How does a small helical protein grip a surface made of loops and the ends of helices, where greasy side chains sit among charges and polar backbone groups? A binder has to cover the first kind of group without leaving the second buried and unpaired. That is the problem posed by our target, a zinc/iron-chelating domain-containing protein from Bacteroidota. Every structure and binding outcome here comes from prediction, and none has been measured.

Here is the target: MQQLNVQYYRNRAYQKKKSLAAFLKKLTRKPPKDLLKQVKAADKEVWQEISCIACANCCKTMTPTWNKNEIKKVAAFVKMDYQAYYDKYITVDEDNGDLVNKSTPCQHLDLKTNLCKVYEVRPKDCKHFPHFIRKDFTDQTQVYTENLHRCPATLLLIEKLKKSVESGS

And here is the starting design, a 77-residue minibinder: SALEEMYRQMFLAEVERKGAKTPPELDDVYRPFAMEASARMDREGVSEAESYAVIAMLVQLYSMLRSMLYQEAKANQ

This is the structural model for those sequences.
């Protein structure tokens, strides 16, 4: 397998966007009974094939949603008082009230290695990204469609899922 | 460089010590290794240019090994 090439996957996503978006729209309308089983199988294949270690695009361009307990845990990990950490790094999203990072790239991204400095205590939103394994998978298909060109893992998962669903598994 | 070769051998030894046999297992070896390598080079005053070169080499080596483990697993299907 070749090194992860973010531009290769972005180009591939562009070429396939219409067909994959149509697939996701159809999937939302008529999901197979065993959709979660097929998603879990595709997810396993994706993480065998690629990793996000060389990419870090979500840490560079997006922010997780935090809860207060997660902020407390990360603040303690980096040896900061909760309120000091909050005041320095956290803000409230004006559109939906979520607790998010003040800026991008994420304050915990090591720009030299593209790795998370607080990996062990990262919030659930980072831990489970891109959030494939969920019972409400079809409620997220607009998000997956938007992420096709941003996330190689999302592109590969949807490709594998399409192949699996269309083969009648 | 001598520093690149040192870290190359250290990473290979760590992979062997941990017994990483799948791509996800290799990820769990690489992540802490690379973070510590970066931190150690900073503490030792290694130039920014050489630090990036070492990290670039480590990512390349990790990617090659990960691909080999993936292809091995796929061939056994």
């Amino acid at each position: 397998m070749q090194q992860l090439n973010v531009q290769y996957y972005r180009n591939r996503a562009y070429q396939k966007k219409k067909s994959l978006a149509a697939f996701l729209k159809k999937l939302t309308r008529k999901p197979p009974k065993d959709l979660l089983k097929q998603v879990k199988a595709a997810d396993k294949e994706v993480w065998q094939e690629i990793s996000c270690i060389a990419c870090a695009n979500c840490c560079k361009t997006m922010t997780p949603t935090w809860n207060k307990n997660e902020i407390k845990k990360v603040a303690a990990f980096v040896k900061m008082d909760y309120q000091a950490y909050y005041d320095k790094y956290i803000t409230v999203d004006e559109d939906n009230g979520d607790l998010v990072n003040k800026s991008t790239p994420c304050q915990h991204l090591d720009l030299k290695t593209n790795l998370c400095k607080v990996y062990e205590v990262r919030p659930k939103d980072c831990k489970h990204f891109p959030h494939f394994i969920r019972k409400d998978f079809t409620d997220q298909t607009q998000v997956y469609t938007e992420n096709l060109h941003r996330c190689p893992a999302t592109l590969l998962l949807i490709e594998k899922l399409k192949k699996s669903v269309e083969s009648g598994s | 460089s001598a520093l690149e070769e040192m870290y190359r051998q250290m990473f290979l030894a760590e992979v062997e010590r941990k017994g990483a046999k799948t791509p996800p297992e290799l990820d769990d070896v690489y992540r802490p290794f690379a973070m510590e390598a970066s931190a150690r080079m900073d503490r030792e005053g290694v130039s920014e240019a050489e630090s990036y070169a070492v990290i670039a080499m480590l990512v390349q080596l990790y990617s090659m090994l990960r691909s080999m483990l993936y292809q091995e697993a796929k061939a056994n299907q």

The binder's helix 2 runs past the target's Q48 and I53 to the loop carrying K112 and L115. Helix 3 runs back from K112 toward the target's N-terminus and W47 through S51. Mutations always refer to the binder, and each design builds on the best design so far.

We begin with P24T+Y30M+Y52W. What this does, basically, is reduce predicted binding sharply. In helix 2, P24 rested against the target's Q48, which threonine only grazes. M30 and W52 keep their predecessors' partners, the target's I53 and K112, but that lysine's salt bridge moves from the binder's D42 to its E48. We cannot single out a cause.

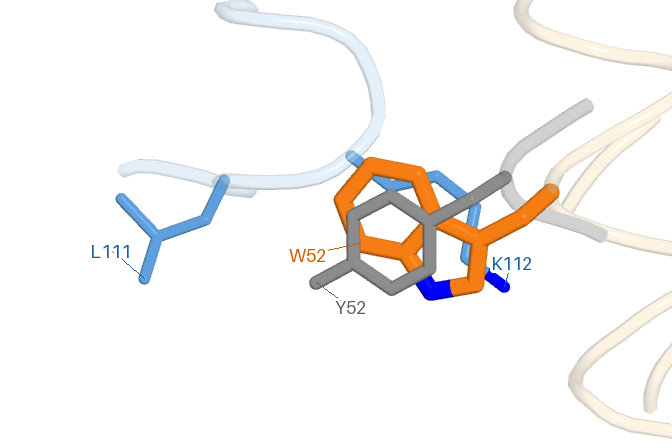
Y52W beside the target's L111 and K112, with the old side chain gray, the new one orange and target residues blue. Throughout, dashed lines are the polar contacts of just the one model drawn; only those that persist from model to model count as bonds in the text.

The V59M variant is predicted to associate more readily than the starting design. This valine in helix 3 had no steady partner, whereas methionine reaches the target's Q2. A longer, flexible side chain plausibly spans a gap there. We carry V59M forward.

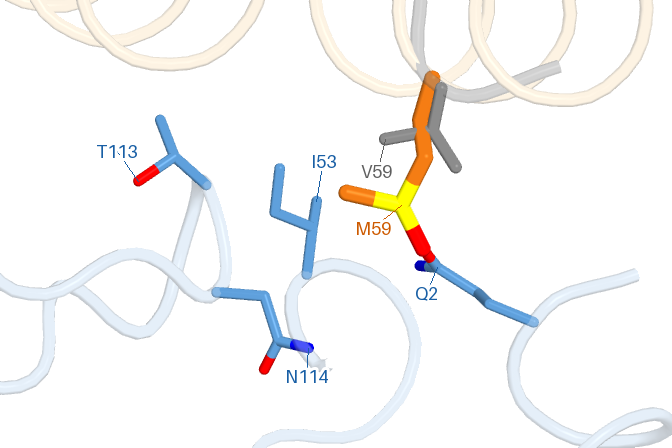
V59M with the target's Q2, I53, T113 and N114.

Modeling suggests that, upon D27E+S38N+Y52R, the binder loses affinity. S38, in helix 2, hardly reached the target's loop, while asparagine hydrogen-bonds to D110 and K112. E27 stays on the target's I53 and R52 on K112, but the binder's M35 and S51 lose packing against the loop. New hydrogen bonds do not guarantee a net gain.

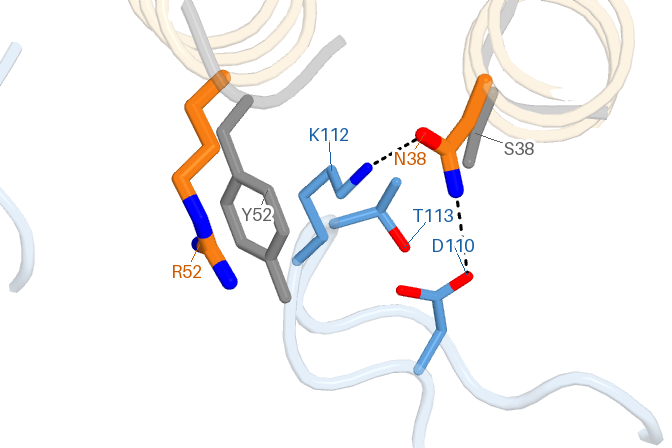
S38N and Y52R near the target's D110, K112 and T113.

What P23N does is leave predicted binding about as it was. Like the proline, asparagine lies against the target's Q48, and it adds hydrogen bonding. However, the binder's R66 loses its bond to the Q48 backbone, so this may be an even trade. We keep proline.

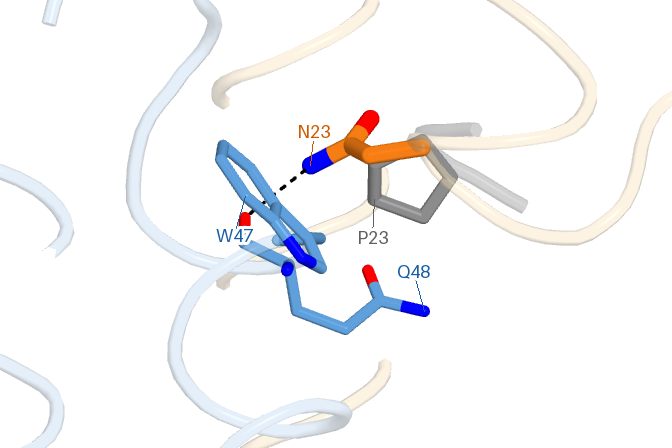
P23N next to the target's W47 and Q48.

With P24T+D42W+I55Q, the binder is expected to associate far less readily. Threonine again only skims the target's Q48. Tryptophan gives up D42's salt bridge to the target's K112 and finds no steady partner. In helix 3, I55 lay against both K112 and T113, and glutamine keeps only T113. Weaker contact with the lysine is a possible explanation.

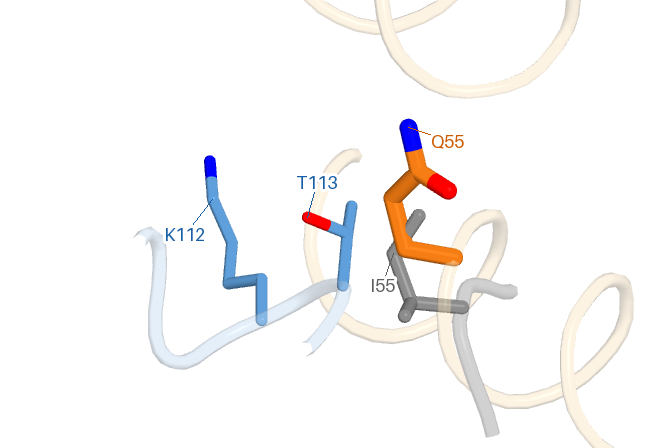
I55Q beside the target's K112 and T113.

Upon R31H+D42K+M59Q, the modeled affinity falls steeply. Histidine keeps the arginine's contacts with the target's L115 and Y119 and adds I53. Glutamine exchanges methionine's contact with Q2 for a hydrogen bond to the T113 backbone. D42K removes the salt bridge and puts a positive charge near the target's K112, which could be costly, though it is not tested alone.

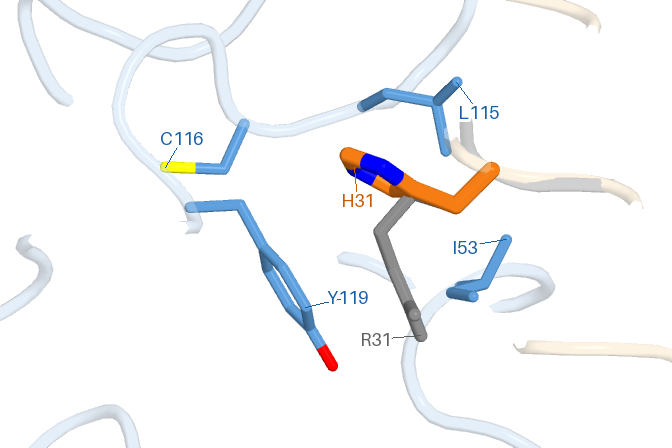
R31H among the target's I53, L115, C116 and Y119.

What S63M does, basically, is boost predicted binding. This serine in helix 3 only brushed the target's M1, while methionine settles against Q3 and A54, and the neighboring binder residue Y62 gains packing on the target's S51. Some contacts elsewhere lapse, but the added nonpolar surface seems to outweigh them. The best design so far now carries V59M+S63M.

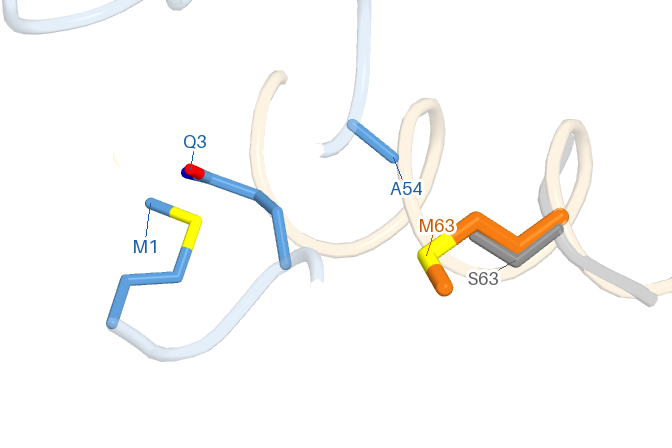
S63M with the target's M1, Q3 and A54.

The D27E+Y52M+R66A variant is predicted to associate much less readily. E27 and M52 still meet the target's I53 and K112. But R66, in helix 3, hydrogen-bonded to the target's backbone at W47, Q48 and I50, and alanine makes no steady contact. Arginine suits the exposed carbonyls at a helix end, so its removal is a likely contributor, although the other mutations may share the cost.

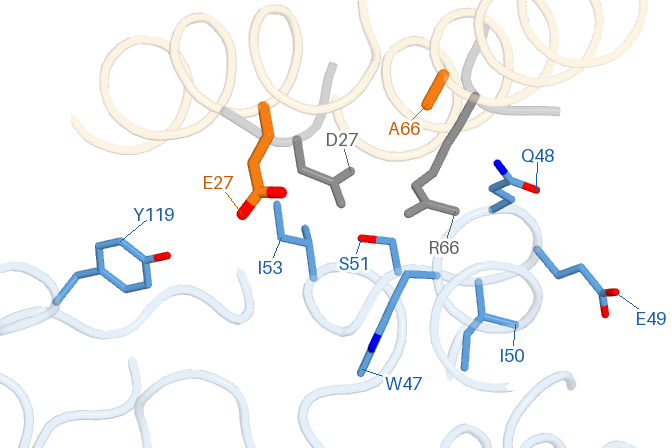
R66A and D27E with the target's W47 through S51, I53 and Y119.

Modeling suggests that, upon M35W, the binder loses much of its affinity. Methionine lay against the target's L115 and K117. With tryptophan there is no reliable bound structure, so we have no new contacts to explain the drop.

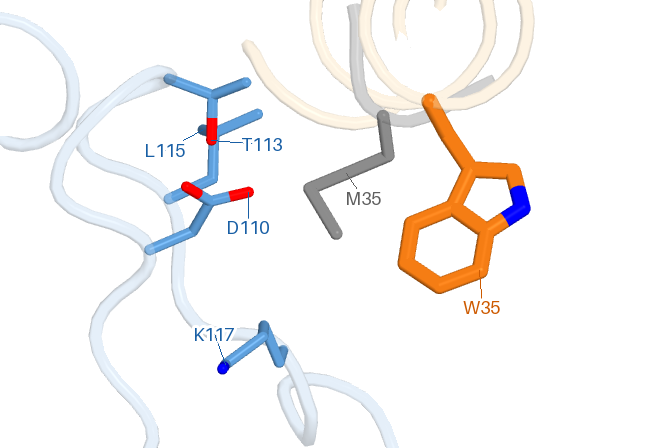
M35W laid onto the earlier design's pose, near the target's D110, T113, L115 and K117.

What P23I+R31D+M35L does is cut predicted binding severely, again leaving no trustworthy placement. Before, P23 touched the target's Q48, M35 touched L115 and K117, and R31 lay across I53, L115 and Y119, hydrogen-bonding to the tyrosine. A short, negative aspartate seems a poor substitute for that arginine, but its share is unknown.

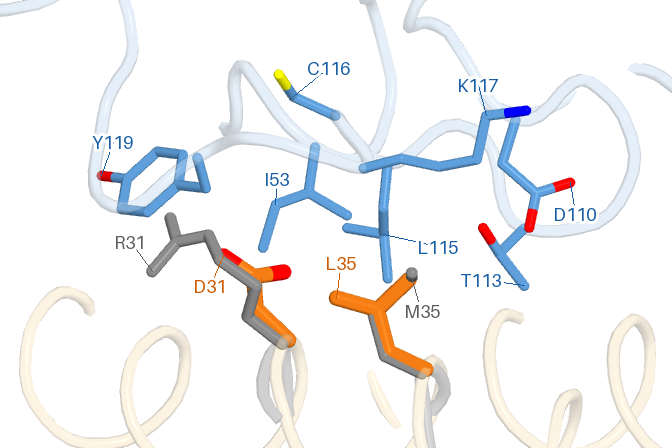
R31D and M35L laid onto the earlier design's pose, with the target's I53, D110, T113, L115, C116, K117 and Y119.

The D27N variant is expected to associate less readily than the best design so far. Either side chain rests on the target's I53, so the local contact explains little. Elsewhere, the binder's P23 and R66 lose interactions with the target's Q48, and its S51 loses a hydrogen bond to K112. Removing the charge may shift how the binder sits.

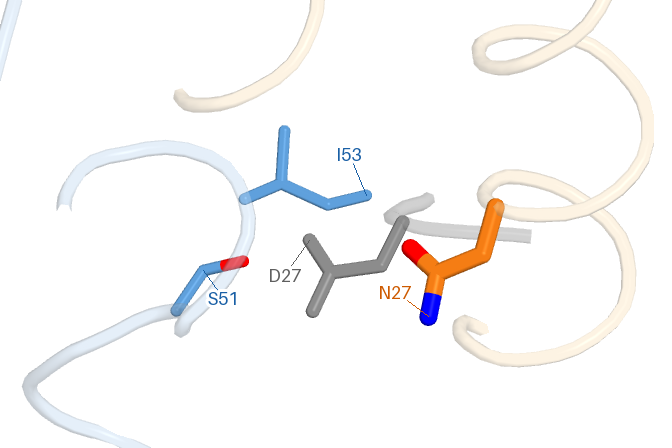
D27N beside the target's S51 and I53.

Upon Y52R alone, the binder roughly retains its modeled affinity. Arginine lies along the target's K112 as tyrosine did, presumably using its hydrocarbon stem. This suggests that the earlier loss with D27E+S38N+Y52R involved the other mutations. Tyrosine stays.

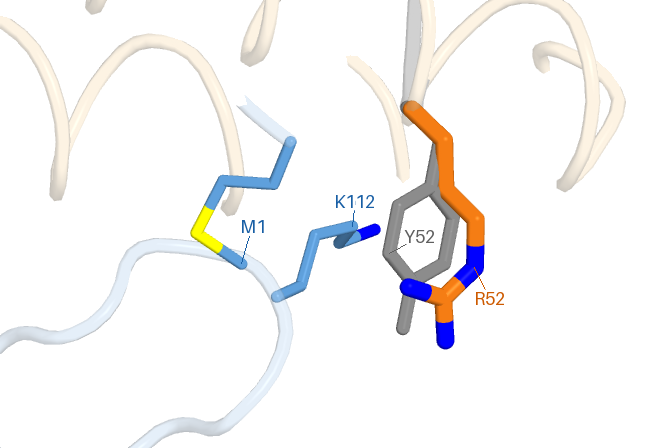
Y52R with the target's M1 and K112.

What Y70H does, basically, is leave predicted binding where it was. At this far end of helix 3, histidine still covers the target's Q48 and E49 but lacks tyrosine's hydrogen bond to E49. That bond appears dispensable. We do not carry the mutation forward.

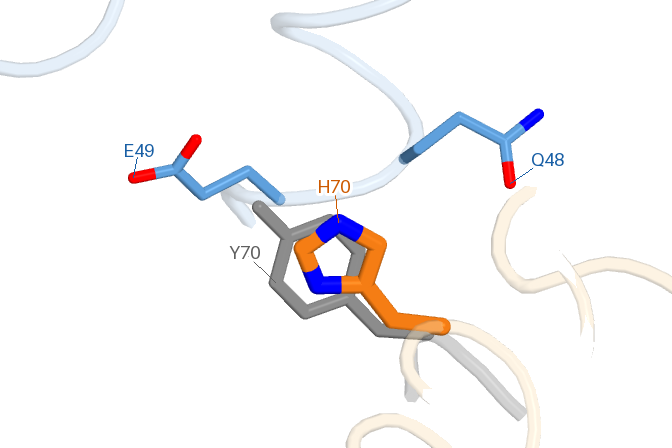
Y70H next to the target's Q48 and E49.

The R66Y variant is predicted to associate less readily. Tyrosine keeps hydrogen bonds to the target's W47 and I50 backbone and adds packing on M1 and I50, but the bond to Q48 is gone. A neutral hydroxyl probably serves these carbonyls less well than arginine's broad, charged tip.

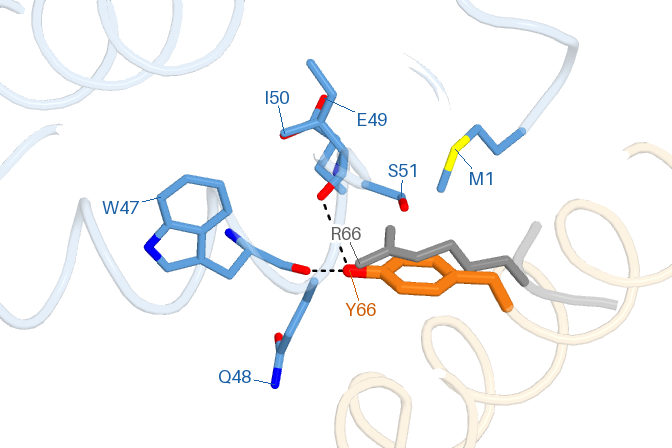
R66Y with the target's M1 and W47 through S51.

Modeling suggests that, upon M35Y+M63F+R66V, affinity drops sharply, and no dependable complex emerges. Rigid rings replace the methionines that touched the target's L115 and K117, and its Q3 and A54. Valine's side chain cannot supply R66's hydrogen bonds. Any of these could matter.

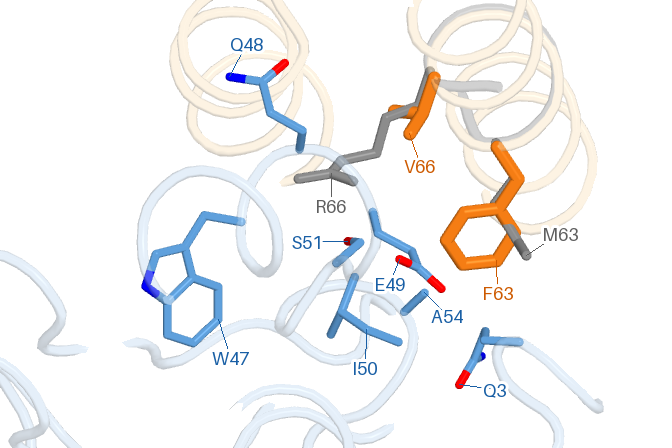
M63F and R66V laid onto the earlier design's pose, with the target's Q3, W47 through S51 and A54.

What M35W+S38N+Y70K does is boost predicted binding. Tryptophan keeps methionine's contacts with the target's L115 and K117 and adds D110. Asparagine, where serine hardly reached, hydrogen-bonds to K112 and packs against it and T113. Lysine stays on the target's Q48 and E49 without tyrosine's hydrogen bond, though its charge may suit the glutamate. The binder's D42 salt bridge is lost.

Remember that M35W fared very poorly alone, and S38N appeared in a losing combination. Their effects seem to depend on their company, and no single mutation gets the credit. All three go forward.

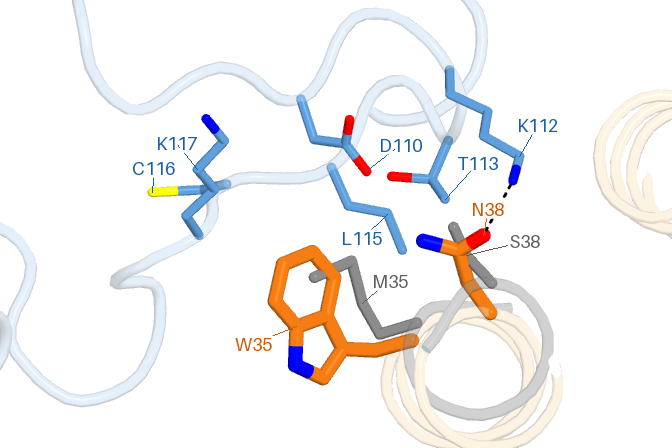
M35W and S38N with the target's D110, K112, T113, L115, C116 and K117.

The R31N variant is expected to associate far less readily, and it has no reliable bound structure. Arginine lay against the target's I53 and Y119 and hydrogen-bonded to the tyrosine. Its length and charge probably matter, since every shorter replacement, alone or combined, comes with a large predicted loss.

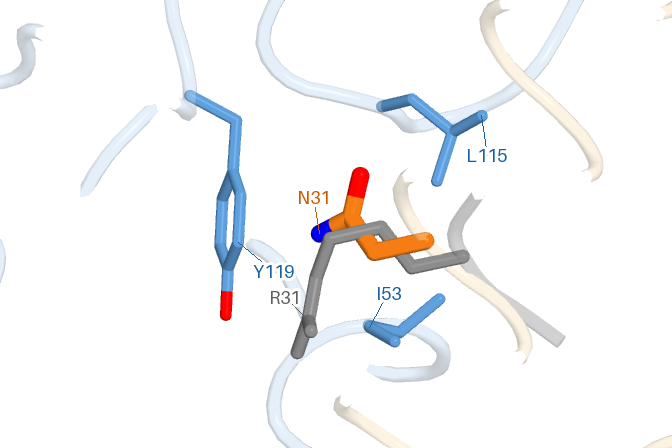
R31N near the target's I53, L115 and Y119.

The best design overall is therefore M35W+S38N+V59M+S63M+Y70K. It is predicted to bind far better than the start, with a confidently modeled interface.

Here is its sequence: SALEEMYRQMFLAEVERKGAKTPPELDDVYRPFAWEANARMDREGVSEAESYAVIAMLMQLYMMLRSMLKQEAKANQ

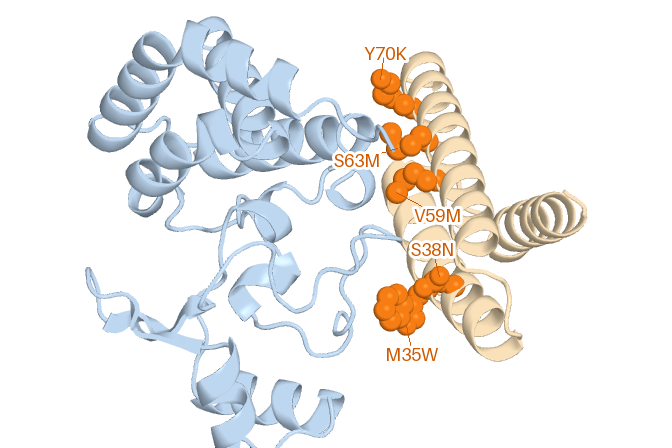
The whole final complex, with the target pale blue, the binder pale orange and the side chains that differ from the start as orange spheres.

So what does this target want? The predictions favor arginine at binder position 31, reaching the target's I53 and Y119, and at 66, bonding to the backbone around W47 through I50. They favor flexible methionines at 59 and 63, near the target's N-terminus and A54, and aspartate over asparagine at 27.

The target's K112 ends up surrounded by hydrogen bonds from the binder's N38 and S51, a salt bridge from its E48, and packing from Y52 and I55. Tryptophan at 35 covers the adjoining loop, but is favored only together with N38 and K70. Binder positions 23, 52 and 70 tolerate the polar substitutions tried singly.

The predictions argue against shortening either arginine or introducing W35 alone, and, less firmly, against the combinations that replace P24 or D42. Above all, they favor judging a side chain in its context, because an extra contact does not always bring a predicted gain.